# Nanobody mutations against sporulation protein YqfC

The target is the sporulation protein YqfC from Anaerofustis, possibly just one domain of it. The site is a patch of strands and adjoining loops, and the binder is a 124-residue nanobody (VHH).

Target sequence: MKNFINDTKEKLTKSLQLPEEILLEKLNIEIMGNEKMNIINHKGIIFYSPENIRINTSSGLLSINGKDLLLSTLISEELIIEGQITSIEYII

Starting nanobody: QVQLQESGGGLVQAGGSLKLSCTASGLTDNTIIMGWFRQIARKKREFVASIDFIGGYRNYLDSVKGRFIISRDDAKNTLYLQMNSLKPEDTAVYYCAATVRLNPDDLRNPENYWGQGTQVTVSS

Predicted starting complex, target first:
């Protein structure tokens, strides 16, 4: 049985793990389970609370809901969110 | 201790303009976001505009884009919201807000600070 789904998942995982200097100027979002989220090349943080983080991006306004959310890395190009993530949605 | 105080609210005719001011004390280079939120009667506070101090981006609620302009004067620690072409639906209490990391050596949760609010009423 050919395992296309597993092969595709492995390639996506490897691509998402590329060093940040290779992830050029494009929006990149990596989600690690439901506890960690890495956002590269966002367009600014609009709102923070432990329950909701709202971020402007080139692909739209991103809303992240959860519990005990923390902005653990905070530089102009990279945002790391940790905690219990319950939903992620684009708001149009 | 971070303290925020708004001013500049009032009554204005539809199509008019107001400029809100928010004077901050206790802000440091640890400020992450400053912005304006509003509360229309019996609704939750909604985002209006913000400045991201990390990247310098300015962001706006879609319904106010082109009408409202956020700006700051770092020398006076003052955030502004110029509100033009006001509509009755802009009637709300406007709050200044800041998200600040109090301990720069600790990657703990930032804290949110709110002003007491200023009433803006736009009559038709």
């Amino acid at each position: 049985m050919k395992n296309f789904i597993n092969d595709t998942k492995e390639k996506l995982t490897k691509s998402l793990q590329l060093p940040e200097e290779i992830l050029l100027e494009k929006l990149n979002i990596e989600i690690m389970g439901n506890e960690k989220m890495n956002i590269i090349n966002h367009k600014g943080i609009i709102f923070y609370s432990p329950e909701n983080i709202r971020i402007n991006t080139s692909s739209g306004l991103l809303s992240i809901n959860g519990k005990d959310l923390l902005l653990s890395t905070l530089i102009s190009e990279e945002l790391i969110i940790e905690g219990q993530i319950t939903s992620i949605e684009y708001i149009i | 201790q971070v303290q925020l105080q708004e001013s500049g609210g009032g009554l204005v005719q539809a199509g008019g303009s107001l400029k809100l001011s928010c004077t901050a004390s206790g802000l440091t280079d640890n400020t992450i976001i400053m912005g304006w939120f509003r509360q229309i009667a019996r609704k939750k506070r909604e985002f209006v505009a913000s400045i991201d101090f990390i990247g310098g981006y300015r962001n706006y609620l879609d319904s106010v884009k082109g009408r409202f302009i956020i700006s700051r004067d770092d020398a006076k620690n003052t955030l502004y919201l110029q509100m033009n072409s006001l509509k009755p639906e802009d009637t709300a209490v406007y709050y200044c807000a800041a998200t600040v990391r109090l301990n720069p050596d600790d990657l703990r949760n930032p804290e949110n600070y709110w002003g007491q609010g200023t009433q803006v009423t736009v009559s038709s």

Numbering runs sequentially along each chain, not by an antibody scheme. The site centers on target residues 42–50, with R54, N56, L70 and L71 nearby. Every structure and binding effect here comes from a model's predictions, not from measurement.

Mutations are always in the nanobody. Each mutant is built on the running best, initially the starting design, and compared with it.

## D52E

D52E in CDR2 is predicted to bind more weakly. D52 rests against target G44 and hydrogen-bonds to the target's I45 backbone, whereas the mutant cannot be placed confidently. Glutamate keeps the charge but adds a methylene, so it probably overshoots that backbone.

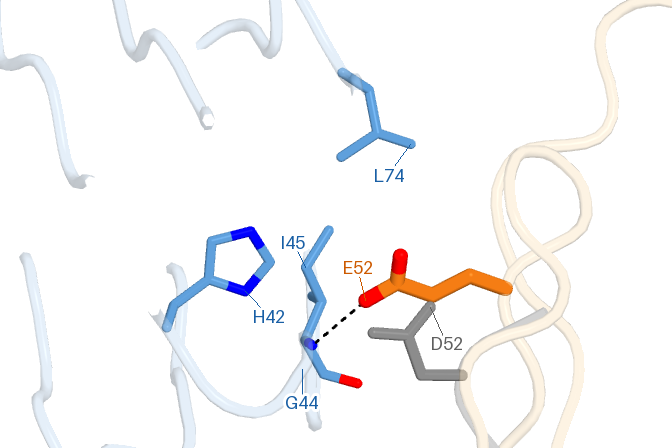
D52E near target G44 and I45, with the old side chain in gray, the new one in orange and target residues in blue. Here and below, any dashes link polar atoms that lie close in one sampled model; some don't hold up in repeat predictions, and the text doesn't count them.

## Y57F, N59D and L107T

With Y57F, N59D and L107T, predicted binding is weaker. In CDR2, Y57 lies against target K43 and G44, while N59 touches target I46 and hydrogen-bonds to target N56. L107 in CDR3 only grazes target L70–S72. Losing a hydroxyl, an amide donor or hydrophobic bulk could each matter, and the mutant's position is too uncertain to say which.

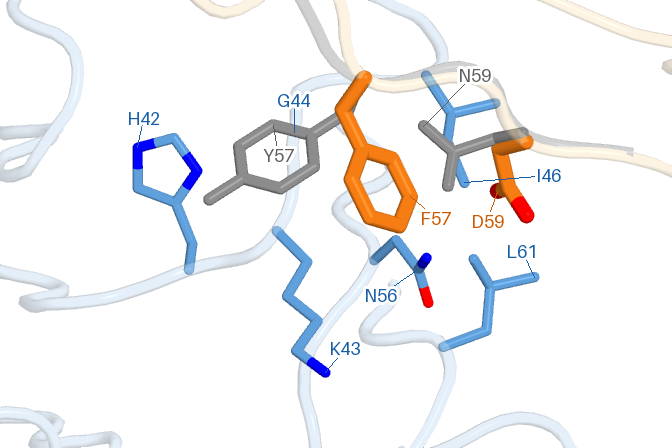
N59D and Y57F overlaid on the earlier pose, near target K43, G44, I46 and N56.

## D52E and N109R

Pairing D52E with N109R in CDR3 makes the nanobody less likely to bind, by the model. N109 only brushes target Y48 and L70, and no reliable arrangement emerges with arginine there. D52E is already unfavorable alone, and the added positive charge does not rescue it.

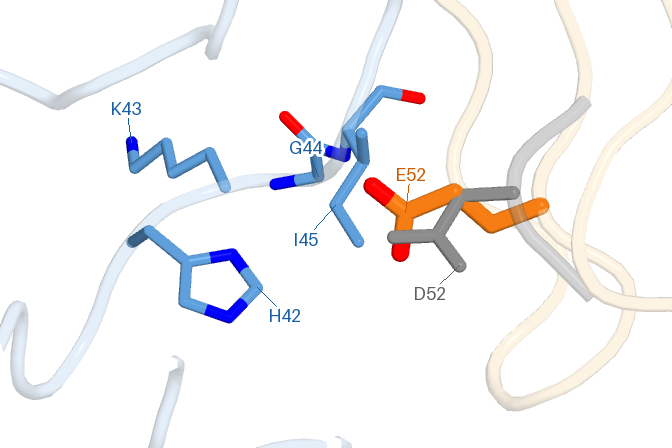
D52E overlaid on the earlier pose, beside target H42–I45.

## R101K, N109D and N112Y

The CDR3 combination R101K, N109D and N112Y is predicted to be damaging. R101 hydrogen-bonds to the backbone of target L71, and N112 to that of target Y48. Lysine has a shorter reach and tyrosine is much bulkier, so either bond could suffer, but the model gives no dependable complex to check.

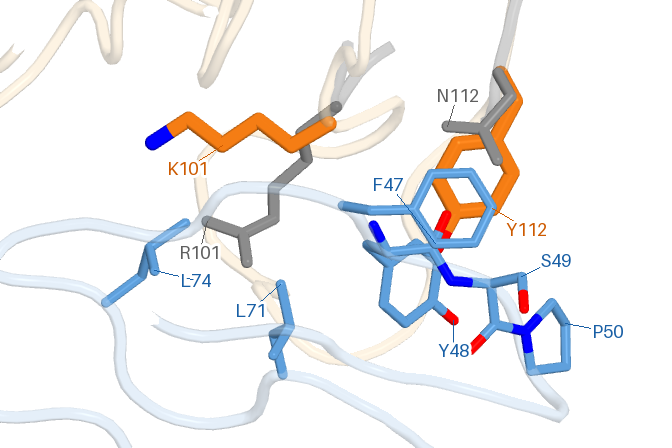
N112Y and R101K overlaid on the earlier pose, near target Y48 and L71.

## L107F

L107F is predicted to bind more weakly. The leucine makes only glancing contact with target L70–S72, and the model is unsure where the phenylalanine version sits. A rigid ring may fit this part of CDR3 poorly, though such light contacts explain little.

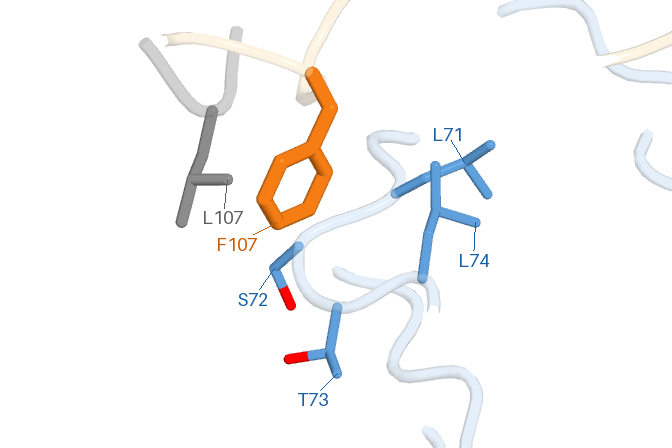
L107F near target L71–L74.

## I54G and N59V

Predicted binding weakens with I54G and N59V, both in CDR2. Glycine removes the side chain that leans on target L74 and I75, and valine cannot make N59's hydrogen bond to target N56. Either loss could account for the poorly defined complex.

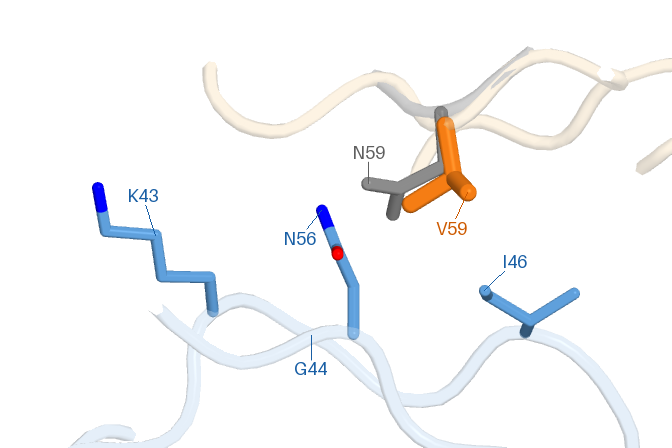
N59V overlaid on the earlier pose, near target I46 and N56.

## N112V

The N112V mutant is less likely to bind, by the model, and has no well-defined placement. Valine lacks a polar side-chain group, so it probably gives up the hydrogen bond to the target's Y48 backbone. An exposed strand backbone generally suits a polar partner.

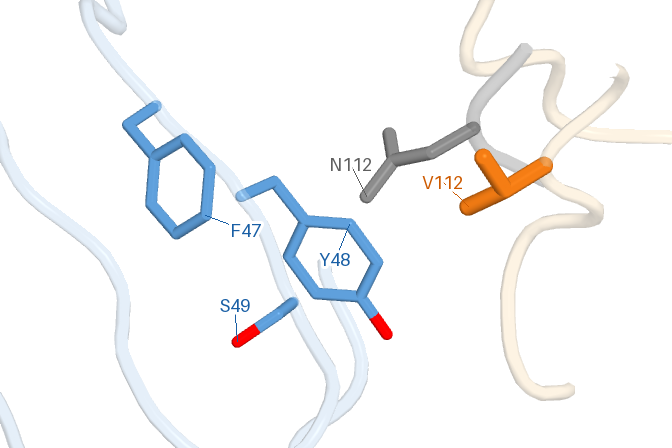
N112V beside target F47–S49.

## R101I

R101I is predicted to bind more tightly and becomes the running best. Arginine's hydrogen bond to the target's L71 backbone gives way to isoleucine packing against target Y48. The rest of CDR3 adjusts: T99 loses its packing on Y48, while P110 gains contact with target S49 and N112 with target F47. A compact hydrophobe against the tyrosine ring seems worth more than a hydrogen bond from a long, flexible, charged side chain.

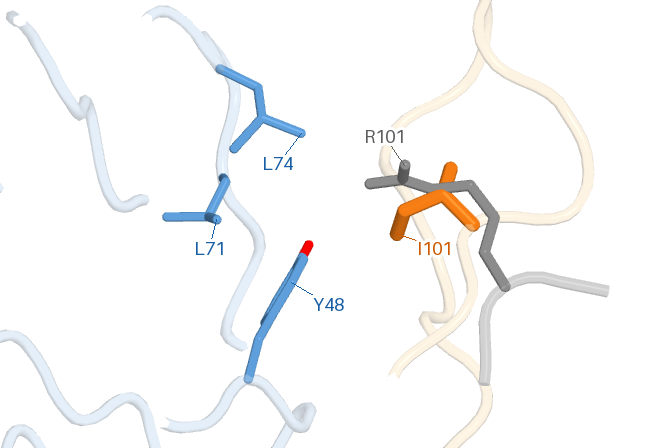
R101I among target Y48, L71 and L74.

## Y57E and P110L

Y57E with P110L is predicted to bind far more weakly, and the model finds no convincing fit. Y57 covers target K43 and G44, and P110 in CDR3 nestles against target Y48–P50. Glutamate might be expected to pair with the lysine, but it sacrifices a broad ring, while leucine removes proline's constraint on the loop. Their effects cannot be separated here.

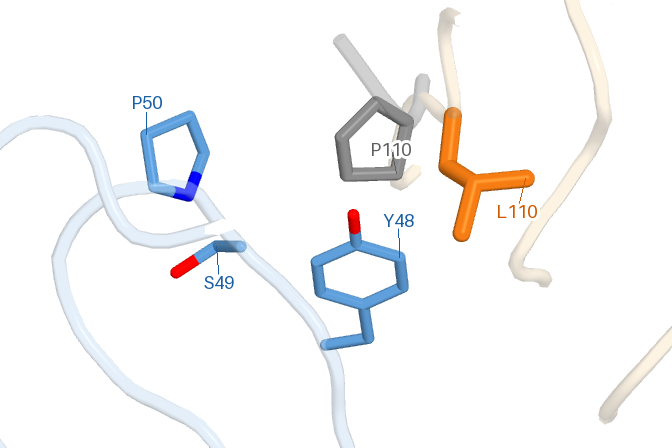
P110L overlaid on the earlier pose, beside target Y48–P50.

## P110Y

On its own, P110Y is predicted to be damaging. Proline's snug contact with target Y48–P50 is replaced by an uncertain binding mode. Tyrosine is much larger and frees the backbone, so crowding or a changed loop shape is a plausible cause.

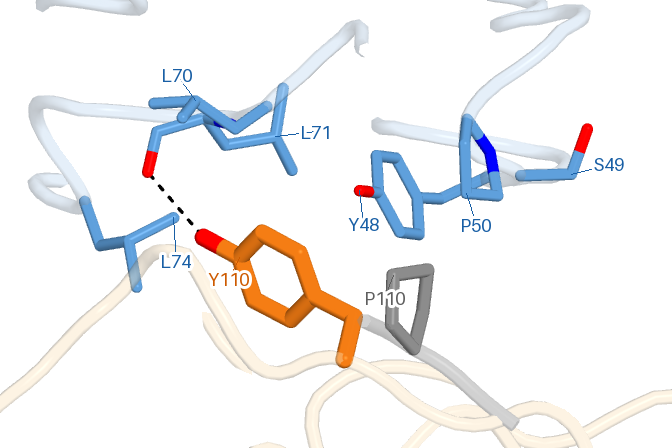
P110Y near target Y48, S49 and P50.

## I33V and N112A

Together, I33V and N112A give weaker predicted binding. I33 in CDR1 spans target I45–F47, while N112 touches target F47 and hydrogen-bonds to the target's Y48 backbone. Both mutations trim side chains that face this stretch, which may be why the model cannot settle on a placement.

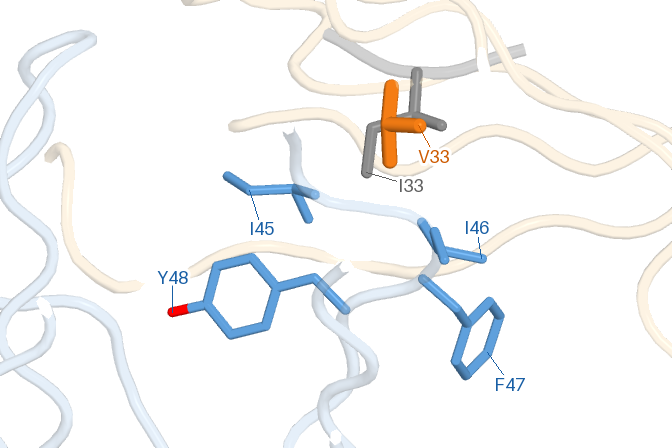
I33V facing target I45–Y48.

## S50G and N109D

Predicted binding is stronger with S50G and N109D, and both carry into the running best. S50 in CDR2 just grazes target I46, glycine makes no lasting contact, and position 109 has none before or after. The contacts do not explain the gain, and neither mutation can take the credit alone. N109D also appeared in a weaker mutant, so a group's result need not apply to each member.

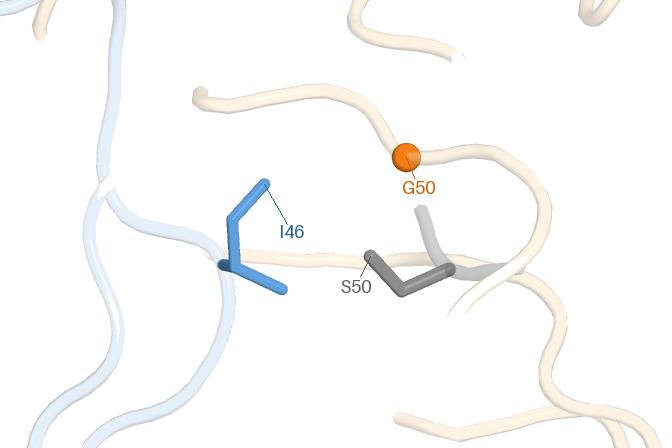
S50G near target I46.

## M34L, F53L and I54L

M34L, F53L and I54L make the nanobody more likely to bind, by the model, so all three are kept. Positions 34 in CDR1 and 53 in CDR2 stay out of steady contact with the target. Position 54 trades packing on target L74 and I75 for a light touch on target I45, while framework W114 gains contact with target F47. The nanobody may seat better as a whole, but no single mutation is isolated as the cause.

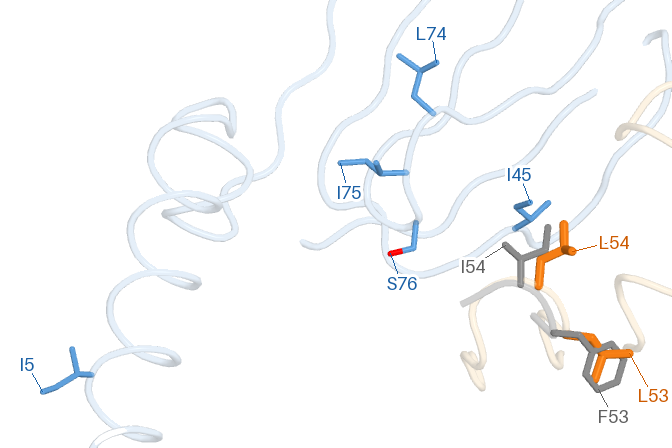
I54L and F53L near target I45, L74 and I75.

## Y57Q, T99D and N112V

Predicted binding is far weaker with Y57Q, T99D and N112V, and the complex is no longer well defined. Glutamine removes the ring lying on target K43 and G44, and aspartate puts a charge where T99 in CDR3 skims target Y48. N112V, unfavorable alone in the starting design, again removes the amide near the target's Y48 backbone. All three could contribute.

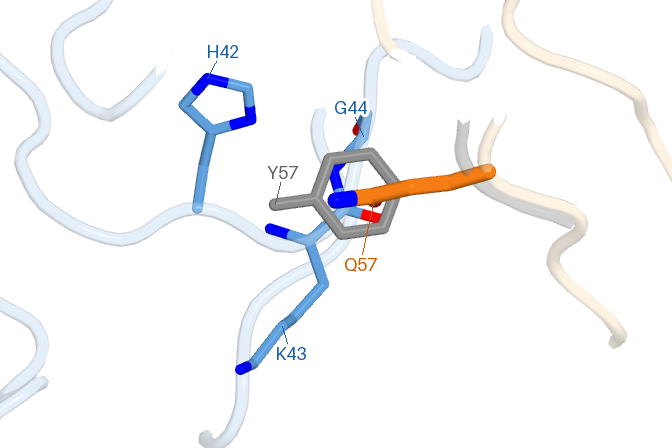
Y57Q overlaid on the earlier pose, beside target H42–G44.

## D52V

D52V is predicted to be severely damaging. D52 now fits against target G44 and I45, still hydrogen-bonding to the I45 backbone, while the valine mutant has no trustworthy placement. Valine is similar in size but cannot accept a side-chain hydrogen bond. Taken with D52E, this suggests that both polarity and length matter.

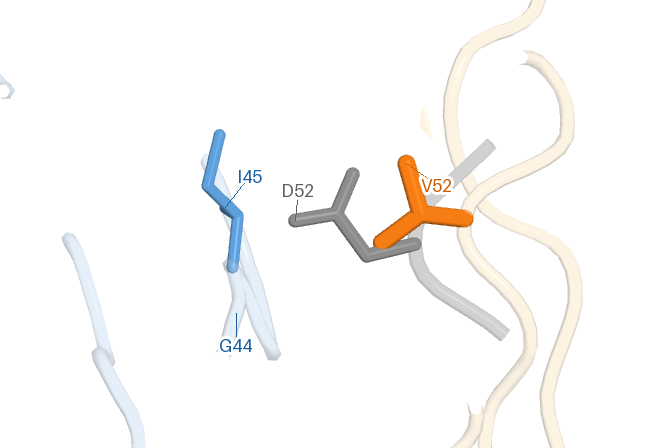
D52V overlaid on the earlier pose, next to target G44 and I45.

## L54V

The L54V mutant is predicted to bind more weakly. Leucine only brushes target I45, whereas valine restores packing on target L74 and I75. The added contact does not explain the result, and it suggests that reaching this hydrophobic pair is not in itself a benefit.

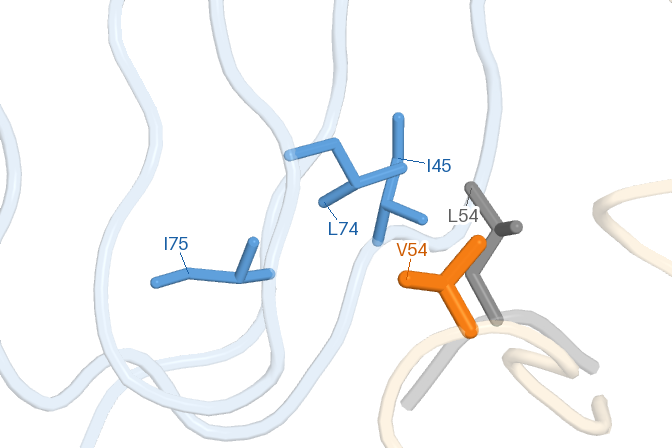
L54V near target I45, L74 and I75.

## L107P and P110V

With L107P and P110V, the nanobody is less likely to bind, by the model. In the running best, L107 packs against target L71 and its backbone hydrogen-bonds to target Y48. Proline keeps that bond but shifts to target F4 and L70, and V110 retains the contacts with target Y48–P50.

Elsewhere, nanobody I32 gains target Y48 and R108 gains target L70, while framework F37 loses target F47. Moving a proline within CDR3 may reshape the loop and tilt the framework away from that ring.

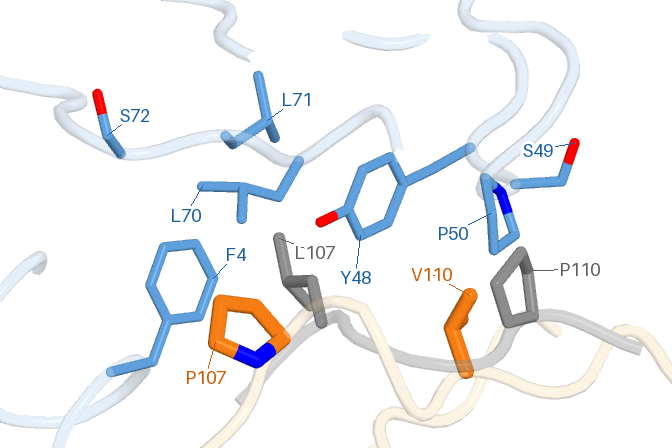
L107P and P110V near target F4, Y48–P50, L70 and L71.

## D52S and N59T

D52S with N59T is predicted to bind much more weakly, leaving the nanobody's position unresolved. D52 hydrogen-bonds to the target's I45 backbone, and N59 now bonds to both target N56 and the target's K43 backbone. Serine and threonine are polar but shorter, so they may fall short of these partners.

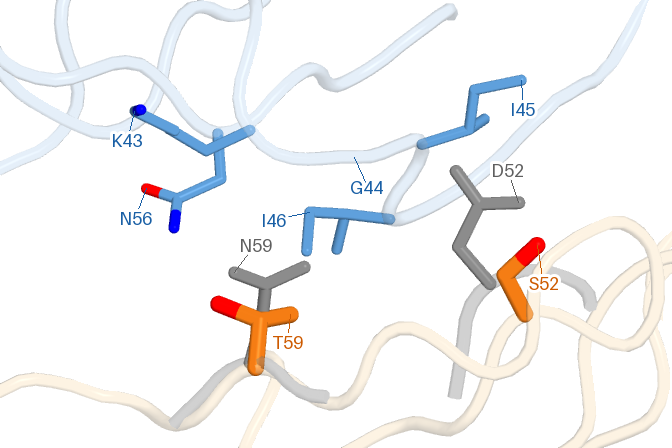
N59T and D52S overlaid on the earlier pose, near target K43–I46 and N56.

## I33V and L107N

Predicted binding is weaker for I33V with L107N. V33 keeps target I45 but loses target I46 and F47. N107 preserves the backbone hydrogen bond to target Y48, while its packing moves from target L71 to L74. Reduced hydrophobic coverage is a likely explanation, though it could come from either position.

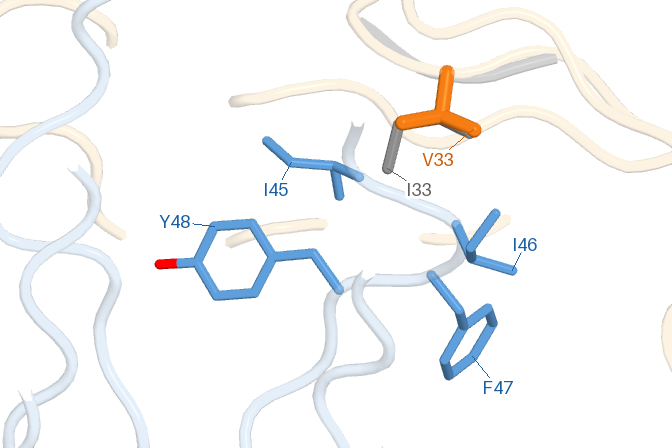
I33V alongside target I45–Y48.

## The overall best design

The best design carries M34L, S50G, F53L, I54L, R101I and N109D. It is predicted to bind far more tightly than the starting nanobody, although the modelled interface is only moderately confident.

Final nanobody: QVQLQESGGGLVQAGGSLKLSCTASGLTDNTIILGWFRQIARKKREFVAGIDLLGGYRNYLDSVKGRFIISRDDAKNTLYLQMNSLKPEDTAVYYCAATVILNPDDLRDPENYWGQGTQVTVSS

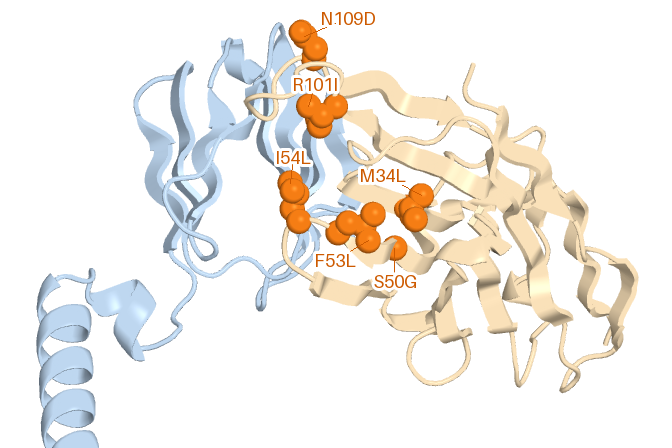
The final complex, with the target in pale blue, the nanobody in pale orange and side chains that differ from the start as orange spheres.

## What this target wants from a binder

The predictions favor hydrophobic cover over target I45–P50. Nanobody I33 spans I45–F47, the nanobody's own F47 meets target I46, and F37 and W114 meet target F47. In CDR3, I101 and P110 pack against target Y48, while L107 bonds to it through its backbone and rests on target L71. Isoleucine in place of arginine at 101 is the one gain traceable to a single mutation.

They also favor polar side chains of the right length: D52 for the target's I45 backbone, N112 for its Y48 backbone, and N59 for its N56 and K43 backbone. Y57 supplies a ring over target K43 and G44. The evidence for I33, Y57 and N59 is less direct, since they change only alongside other positions.

The predictions argue against lengthening D52, putting valine at 52, 54 or 112, or adding aromatic bulk at 107 or 110. Extra contact with target L74 and I75 brings no clear reward, so the model's preference is for a close fit along target K43–P50.